Engineer: The target is a 4Fe-4S Wbl-type domain-containing protein from Intrasporangiaceae: MGIGIDEFLEKRVRDDERLGREALAKMPTEDSRLLEASDGRVSATGWRILRDAALKREMIFSHDDYLELPADGRPPVVECVTCRELYPCQSLRIAVAVYADHPTYNPAWRPFEPDTRAD

The starting nanobody, numbered sequentially, is: EVQLVESGGGLVQPGGSLRLSCAASGRSLADSLMGWFRQAPGQEREFVALIGSGGRRKDYSDSAKGRFTISRDNAKNTVYLQMNSLKPEDTGVYFCAADDVSTGRLGYWGQGTQVTVSS

Here is the predicted structure of the unmutated complex.
């Protein structure tokens, strides 16, 4: 199945959202409220999962591909709308790489090496 | 090797509708921006519509806005152009194009499908 990097990430985010909601649904009873009120650690896993998922959804939208047709006849180049790098951009690739162990992950999405020092 | 094959062209009366399809083979184009261009006899090839790899961003020429709708189905590796309210000036050969993700250039082009709008 040849799905895009954005659809892959969307599916993984959907899986994570399910997990986050399940974790919140298991929040402690009223007897546990004192632990949660002190620092919120009991519910932090579910909340963190859902916030991370929301970030990844924003990355899908913000780092979409775009093509502007130049008026001067220059050859157009497809780029990330925010980064102005080739799509998929490095930011999107990094976000997706957290799921690189998933069997449907495409190795072509691997983040670019930012720098390689020669010794 | 990537091949793009357009279909759905034909003869139609003014005010009529056609739906063009562009099926890609050889590689998944789910990460590629795709689009439609057209060329009338004696004219330069002109932009009609573009769609981002995720289908979230679409762009239309002034002549296409409000009448044409671009869409894609990445599972079928296919892009579509729904053309409504056709006019004689829409006559031409319609070409499908896709970006080469490694360069970001519209490097893949189909052979075209003829659309003729005549009473």

All structures and shifts in binding here are predictions, not measurements.

What does Asp31Asn + Asp99Glu do to the binder?

Analyst: It scores far below the start. CDR1's Asp31 had hydrogen-bonded to target Trp109 and the Ile5 backbone, while CDR3's Asp99 lay against target Val78. No reliable pose emerges, and neither change can be blamed alone.

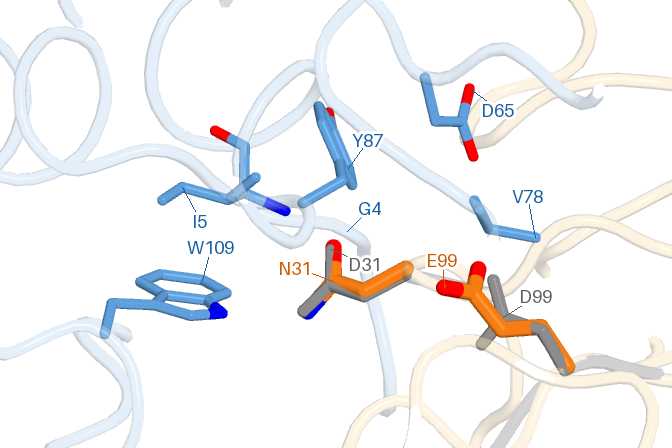
Asp31Asn + Asp99Glu is overlaid on the earlier pose, with old side chains gray, new ones orange, and target residues including Ile5, Val78 and Trp109 blue. Dashes in these pictures mark polar contacts in a single prediction; the description keeps to bonds found in a majority of the models.

Engineer: And Gly52Ser, in CDR2?

Analyst: It ranks about level. Serine rests against target Asp65, which glycine only grazed, but the added contact brings no evident benefit. The starting design remains the template.

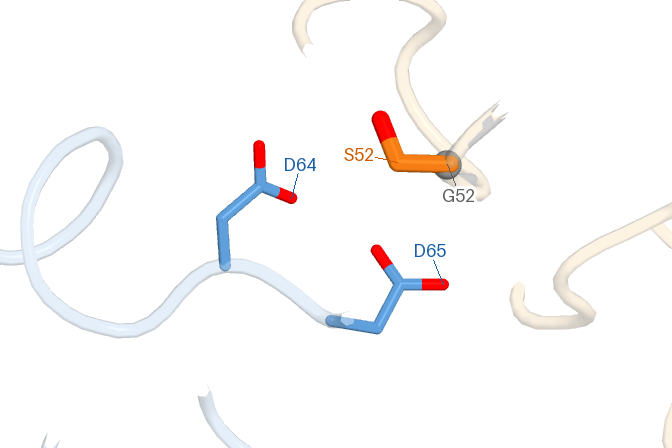
Gly52Ser is shown beside target Asp64 and Asp65.

Engineer: What about Leu50Met + Arg105Glu?

Analyst: The modelled interface improves, and this variant becomes the template. In CDR2, Leu50 touched only target Leu67, whereas the longer, flexible methionine also reaches Tyr66. Binder Phe47 gains contact with target Leu67 too. Position 105, in CDR3, stays at the fringe near target Pro76. Fuller hydrophobic packing may explain the gain, though the changes arrive together.

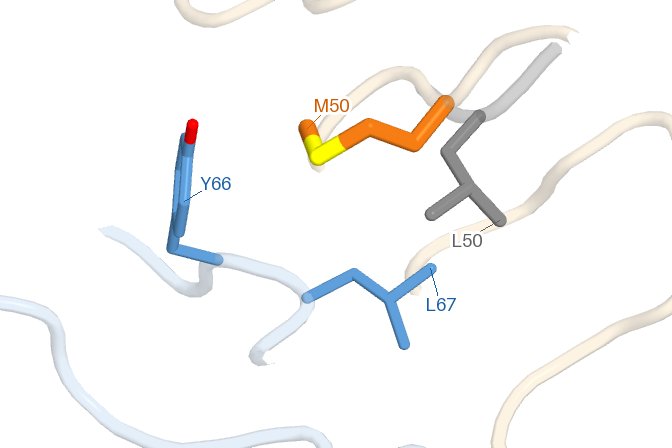
Leu50Met is shown with target Tyr66 and Leu67.

Engineer: How does Leu33Phe fare?

Analyst: It ranks far lower. Leu33, in CDR1, nestles among target Asp65, Tyr66, Leu67 and Val78. With phenylalanine there is no dependable pose, perhaps because the rigid ring fits that space poorly.

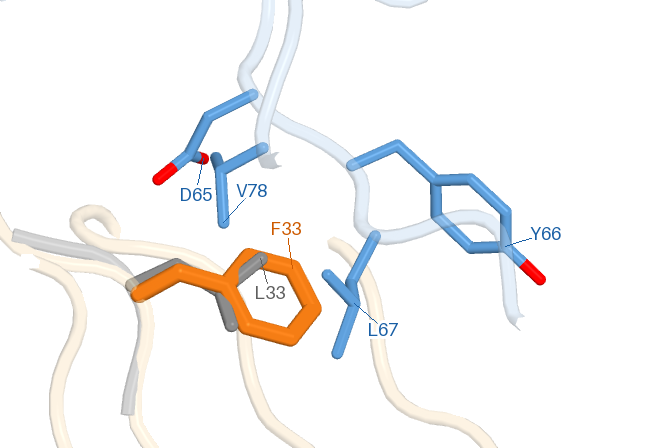
Leu33Phe appears with target Asp65, Tyr66, Leu67 and Val78.

Engineer: And Met50Leu + Gly54Ser?

Analyst: That is a far poorer predicted binder. Met50 had covered target Tyr66 and Leu67, and CDR2's Gly54 had brushed target Asp6. The variant cannot be placed with confidence, so its contacts are unknown.

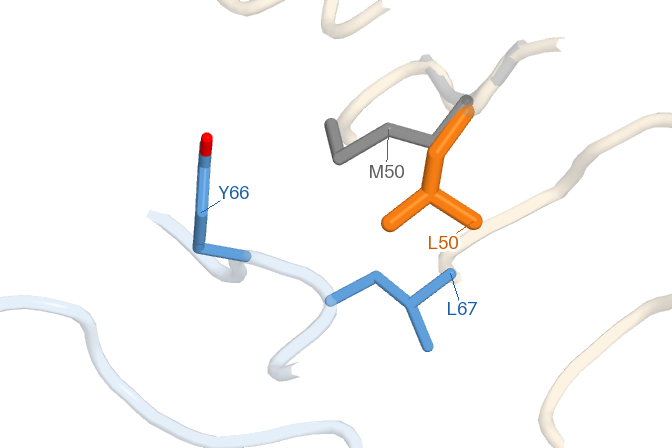
Met50Leu is overlaid on the earlier pose beside target Tyr66 and Leu67.

Engineer: What happens with Gly104Phe + Leu106Ala, in CDR3?

Analyst: The modelled interface deteriorates sharply. Gly104 had a backbone-to-backbone hydrogen bond with target Val78, and Leu106 lay against target Leu67 and Pro76. The binder now docks differently, with Ala106 on target Arg33 and Phe104 lacking a steady partner.

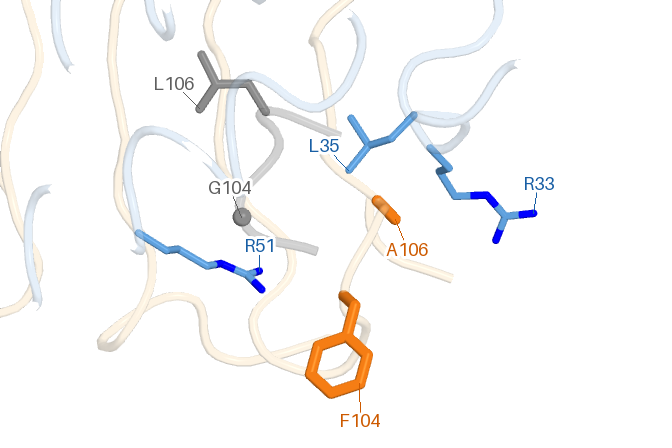
Gly104Phe + Leu106Ala is shown in the variant's pose with target Arg33, Leu35 and Arg51.

Engineer: And Met50Leu alone?

Analyst: It scores far below the template. Methionine's contacts with target Tyr66 and Leu67 give way to no trustworthy pose, which isolates Met50 as important here. The start did dock with leucine, but it had Arg105, so the penalty appears to depend on context.

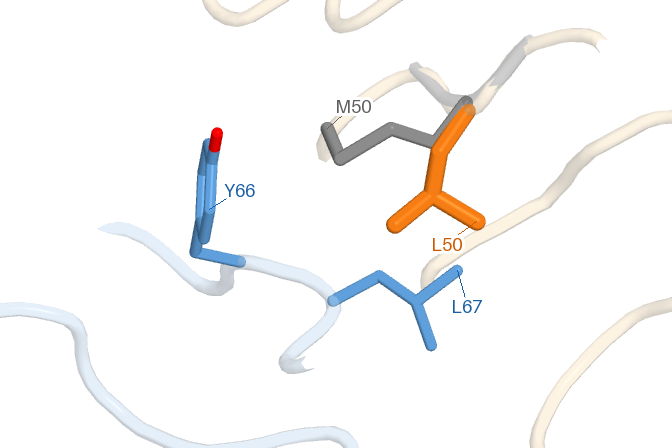
Met50Leu is laid onto the earlier pose near target Tyr66 and Leu67.

Engineer: What of Leu33Tyr + Leu106Val?

Analyst: It is predicted to bind far worse. Both leucines had touched target Leu67, and no clear pose remains. Enlarging one and shortening the other may spoil their shared hydrophobic patch.

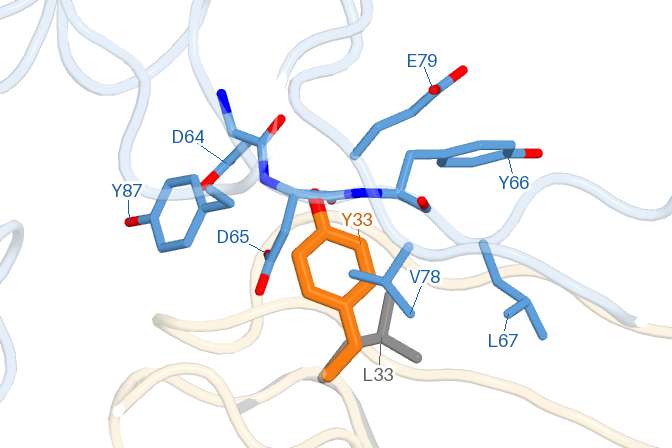
Leu33Tyr is overlaid on the earlier pose near target Asp65, Tyr66, Leu67 and Val78.

Engineer: How about Asp31Thr?

Analyst: It ranks much lower. Aspartate touched target Gly4 and hydrogen-bonded to the Ile5 backbone, despite the like charge of target Asp6 nearby. Threonine holds no stable contact and the pose changes, suggesting that aspartate's bonding outweighs the repulsion.

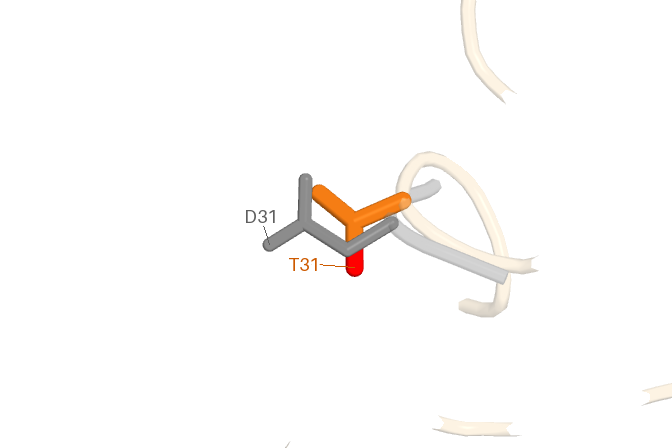
Asp31Thr is shown in the variant's pose, with no target residue close enough to draw.

Engineer: And Leu33Phe + Gly52Ser?

Analyst: The pair scores far below the template. Phe33 keeps leucine's four partners, and Ser52 adds a hydrogen bond to target Asp64. However, binder Phe47 loses target Leu67 and binder Arg57 loses target Tyr66, so the ring may be displacing its neighbours.

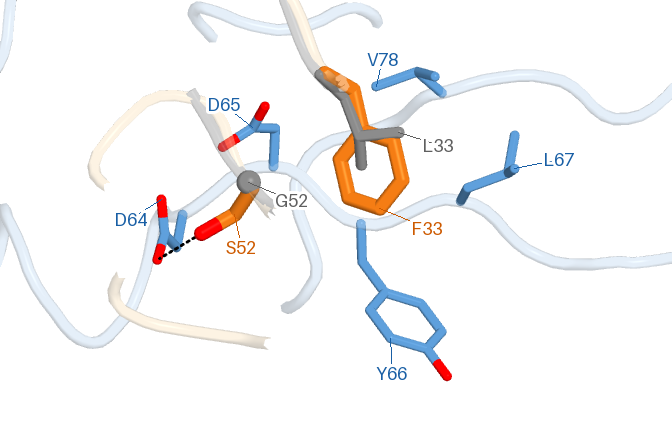
Leu33Phe + Gly52Ser appears with target Asp64, Asp65, Tyr66, Leu67 and Val78.

Engineer: What does Gly52Ser + Arg57Thr give?

Analyst: A much poorer predicted binder. CDR2's Arg57 had a salt bridge to target Asp64 and a hydrogen bond to the Phe61 backbone. In a different pose, Thr57 meets the target's own Arg57 and Ser52 has no lasting contact. Gly52Ser was neutral earlier, so losing arginine is the likelier cause.

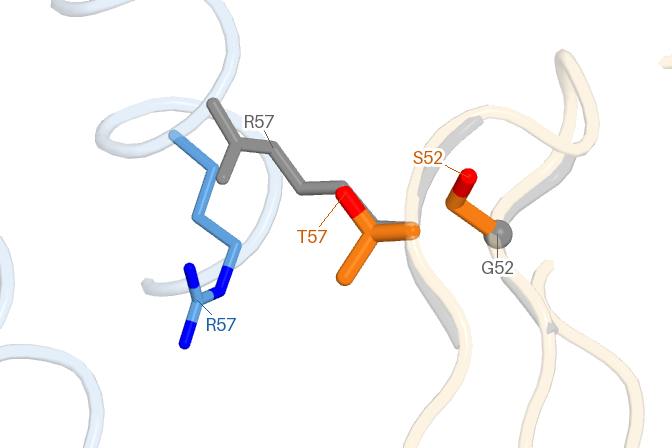
Gly52Ser + Arg57Thr is shown in the variant's pose with target Arg57.

Engineer: And Ala30Ser + Met50Leu?

Analyst: It ranks far lower. CDR1's Ala30 had rested on target Ile3, while serine finds no regular partner. The binder relocates, and its residue 50 trades target Tyr66 and Leu67 for target Leu50. Met50Leu alone is already damaging, so serine's role is unclear.

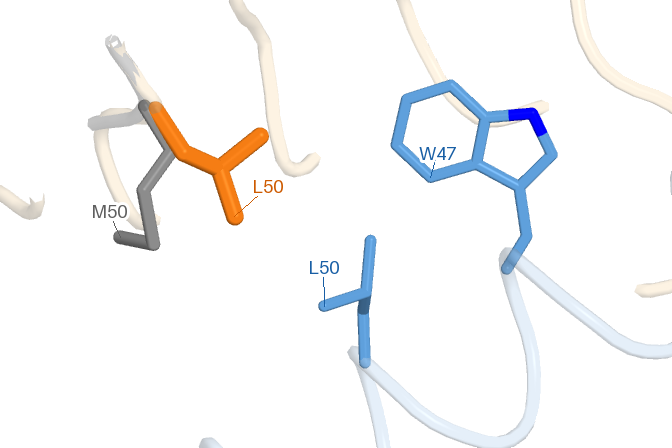
Met50Leu is shown in the variant's pose with target Trp47 and Leu50.

Engineer: What about Ser28Phe + Ser32Gln, in CDR1?

Analyst: It is predicted to bind worse. Ser28 had hydrogen-bonded to the target's Gly2 backbone, which a phenyl ring cannot do, and Ser32 had skimmed target Asp65. Neither replacement engages steadily. Binder Asp31 also loses its bond to target Ile5, and binder Arg57 its salt bridge to target Asp64.

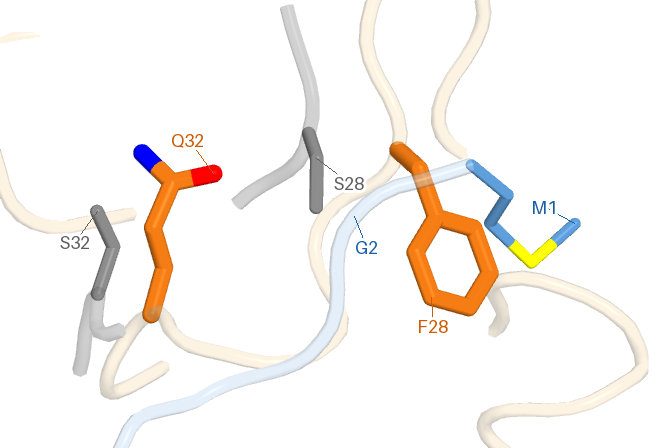
Ser28Phe + Ser32Gln appears with target Met1 and Gly2.

Engineer: And Leu33Tyr by itself?

Analyst: The modelled interface deteriorates greatly. Leucine's packing around target Leu67 and Val78 is replaced by no convincing pose. As with phenylalanine, aromatic bulk seems unsuitable here.

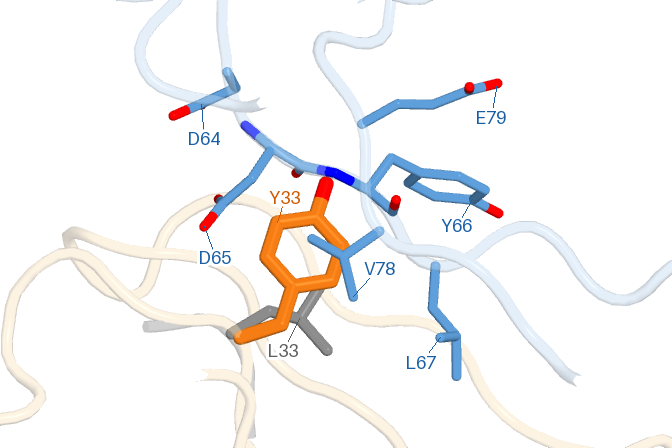
Leu33Tyr is laid onto the earlier pose beside target Asp65, Tyr66, Leu67 and Val78.

Engineer: How does Gly54Lys do?

Analyst: It scores far below the template. Where glycine hardly met target Asp6, lysine forms salt bridges to Asp6 and Asp64 and a hydrogen bond to Tyr87. Yet binder Arg56 stops packing against target Asp6, and binder Ser28 and Asp31 lose their bonds to the target backbone. The new contacts apparently cost more than they supply.

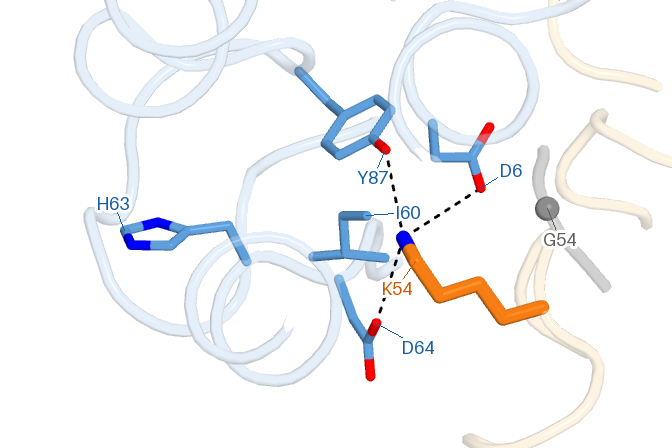
Gly54Lys is shown among target Asp6, Ile60, Asp64 and Tyr87.

Engineer: And Val101Leu, in CDR3?

Analyst: It ranks higher and becomes the template. Valine lightly touched target Leu86, Tyr87 and Pro88, and leucine only grazes Tyr87, so its own contacts don't explain the gain. The loops may settle differently, since binder Asp31, Glu105 and Leu106 gain packing against target Ile5, Pro75 and Val78, respectively.

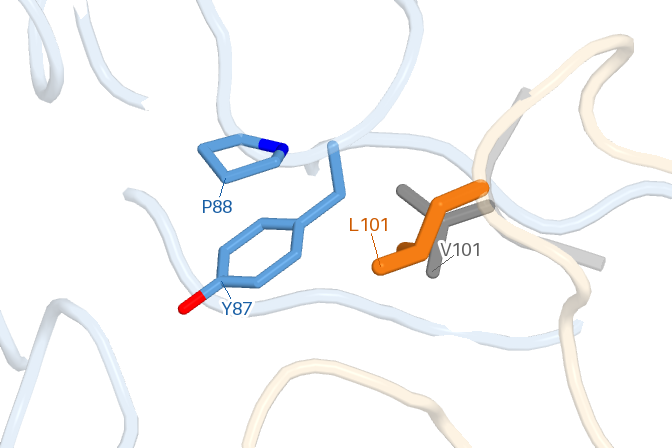
Val101Leu appears beside target Tyr87 and Pro88.

Engineer: What does Leu33Phe do on this template?

Analyst: It is predicted to bind much worse. The ring touches the same four target residues but lacks Leu33's backbone hydrogen bond to target Asp65. Binder Phe37, Phe47 and Met50 lose target Pro76, Leu67 and Tyr66, respectively, again suggesting crowding.

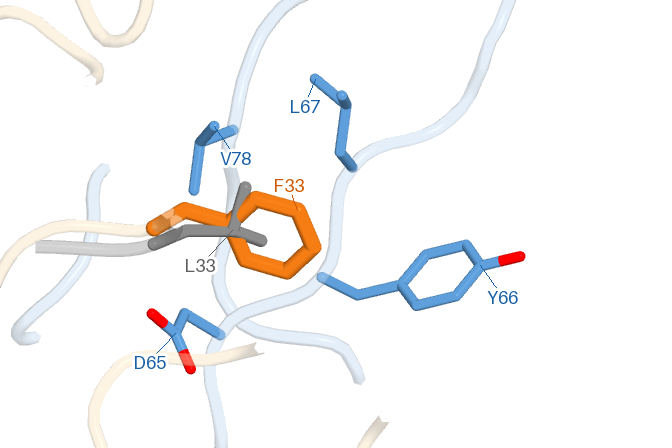
Leu33Phe is shown among target Asp65, Tyr66, Leu67 and Val78.

Engineer: And Ser28Val + Gly54Tyr?

Analyst: That variant ranks far lower. Valine gives up serine's hydrogen bond to target Gly2. Tyr54 lies against target Asp6 and Ile60, but binder Arg56 loses its packing there with Asp6, as it did with Lys54, and binder Asp31 loses its bond to target Trp109. Either change could be responsible.

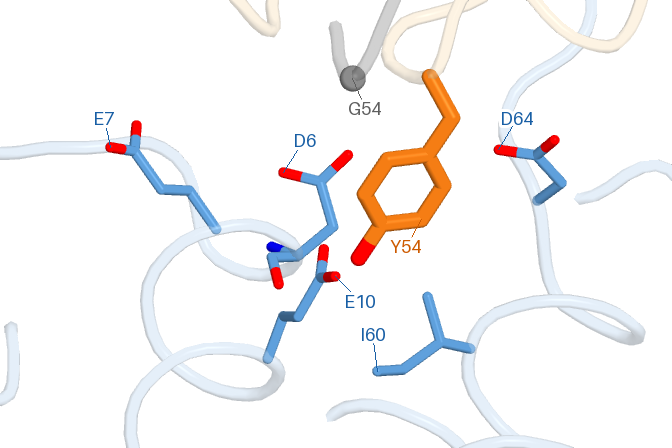
Gly54Tyr appears near target Asp6, Ile60 and Asp64.

Engineer: What about Met50His + Thr103Ile?

Analyst: It is a poorer predicted binder. Histidine keeps contact with target Tyr66 and Leu67 and adds a hydrogen bond to the Leu67 backbone, while CDR3's position 103 still only brushes target Leu86. Binder Ser28 and Asp31 lose their bonds to the target backbone, which may outweigh the addition.

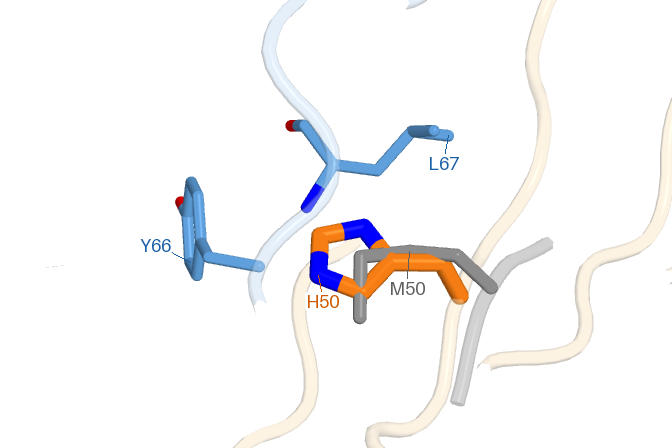
Met50His is shown with target Tyr66 and Leu67.

Engineer: Which design ranks highest overall?

Analyst: The one carrying Leu50Met + Val101Leu + Arg105Glu, which is predicted to bind far better than the start and has a confidently modelled interface: EVQLVESGGGLVQPGGSLRLSCAASGRSLADSLMGWFRQAPGQEREFVAMIGSGGRRKDYSDSAKGRFTISRDNAKNTVYLQMNSLKPEDTGVYFCAADDLSTGELGYWGQGTQVTVSS

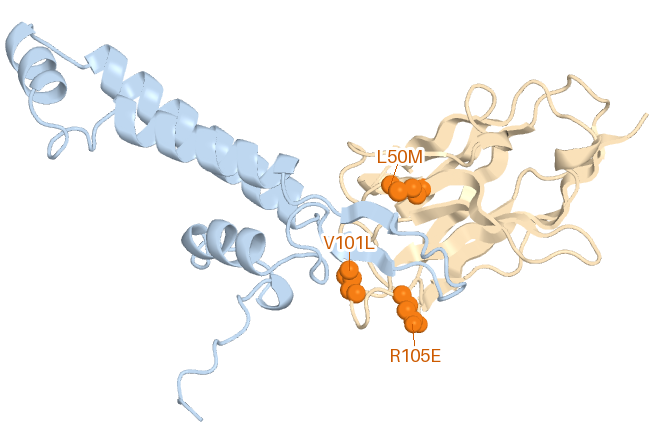
The final complex has the target pale blue, the binder pale orange, and Leu50Met + Val101Leu + Arg105Glu as orange spheres.

Engineer: So what does this target want from a binder?

Analyst: The predictions favor closely fitted hydrophobic cover over target Tyr66, Leu67 and Val78. On the binder, that means leucine at 33 and flexible methionine at 50, supported by framework Phe47 and by Leu106. Leucine at 101 seems to help indirectly.

Around that patch, they favor polar anchors. Binder Ser28 and Asp31 use short side chains to hydrogen-bond to the target's N-terminal backbone. Binder Arg56 and Arg57 supply positive charge for target Asp6 and Asp64, Ser53 bonds to target Asp65, and Gly104 pairs with the backbone of target Val78.

They argue against aromatic rings at 33, threonine at 31, and leucine at 50 alongside Glu105. Glycine looks safest at 54, though only lysine was tried there alone. Extra salt bridges or hydrogen bonds are not favored when existing anchors are lost with them.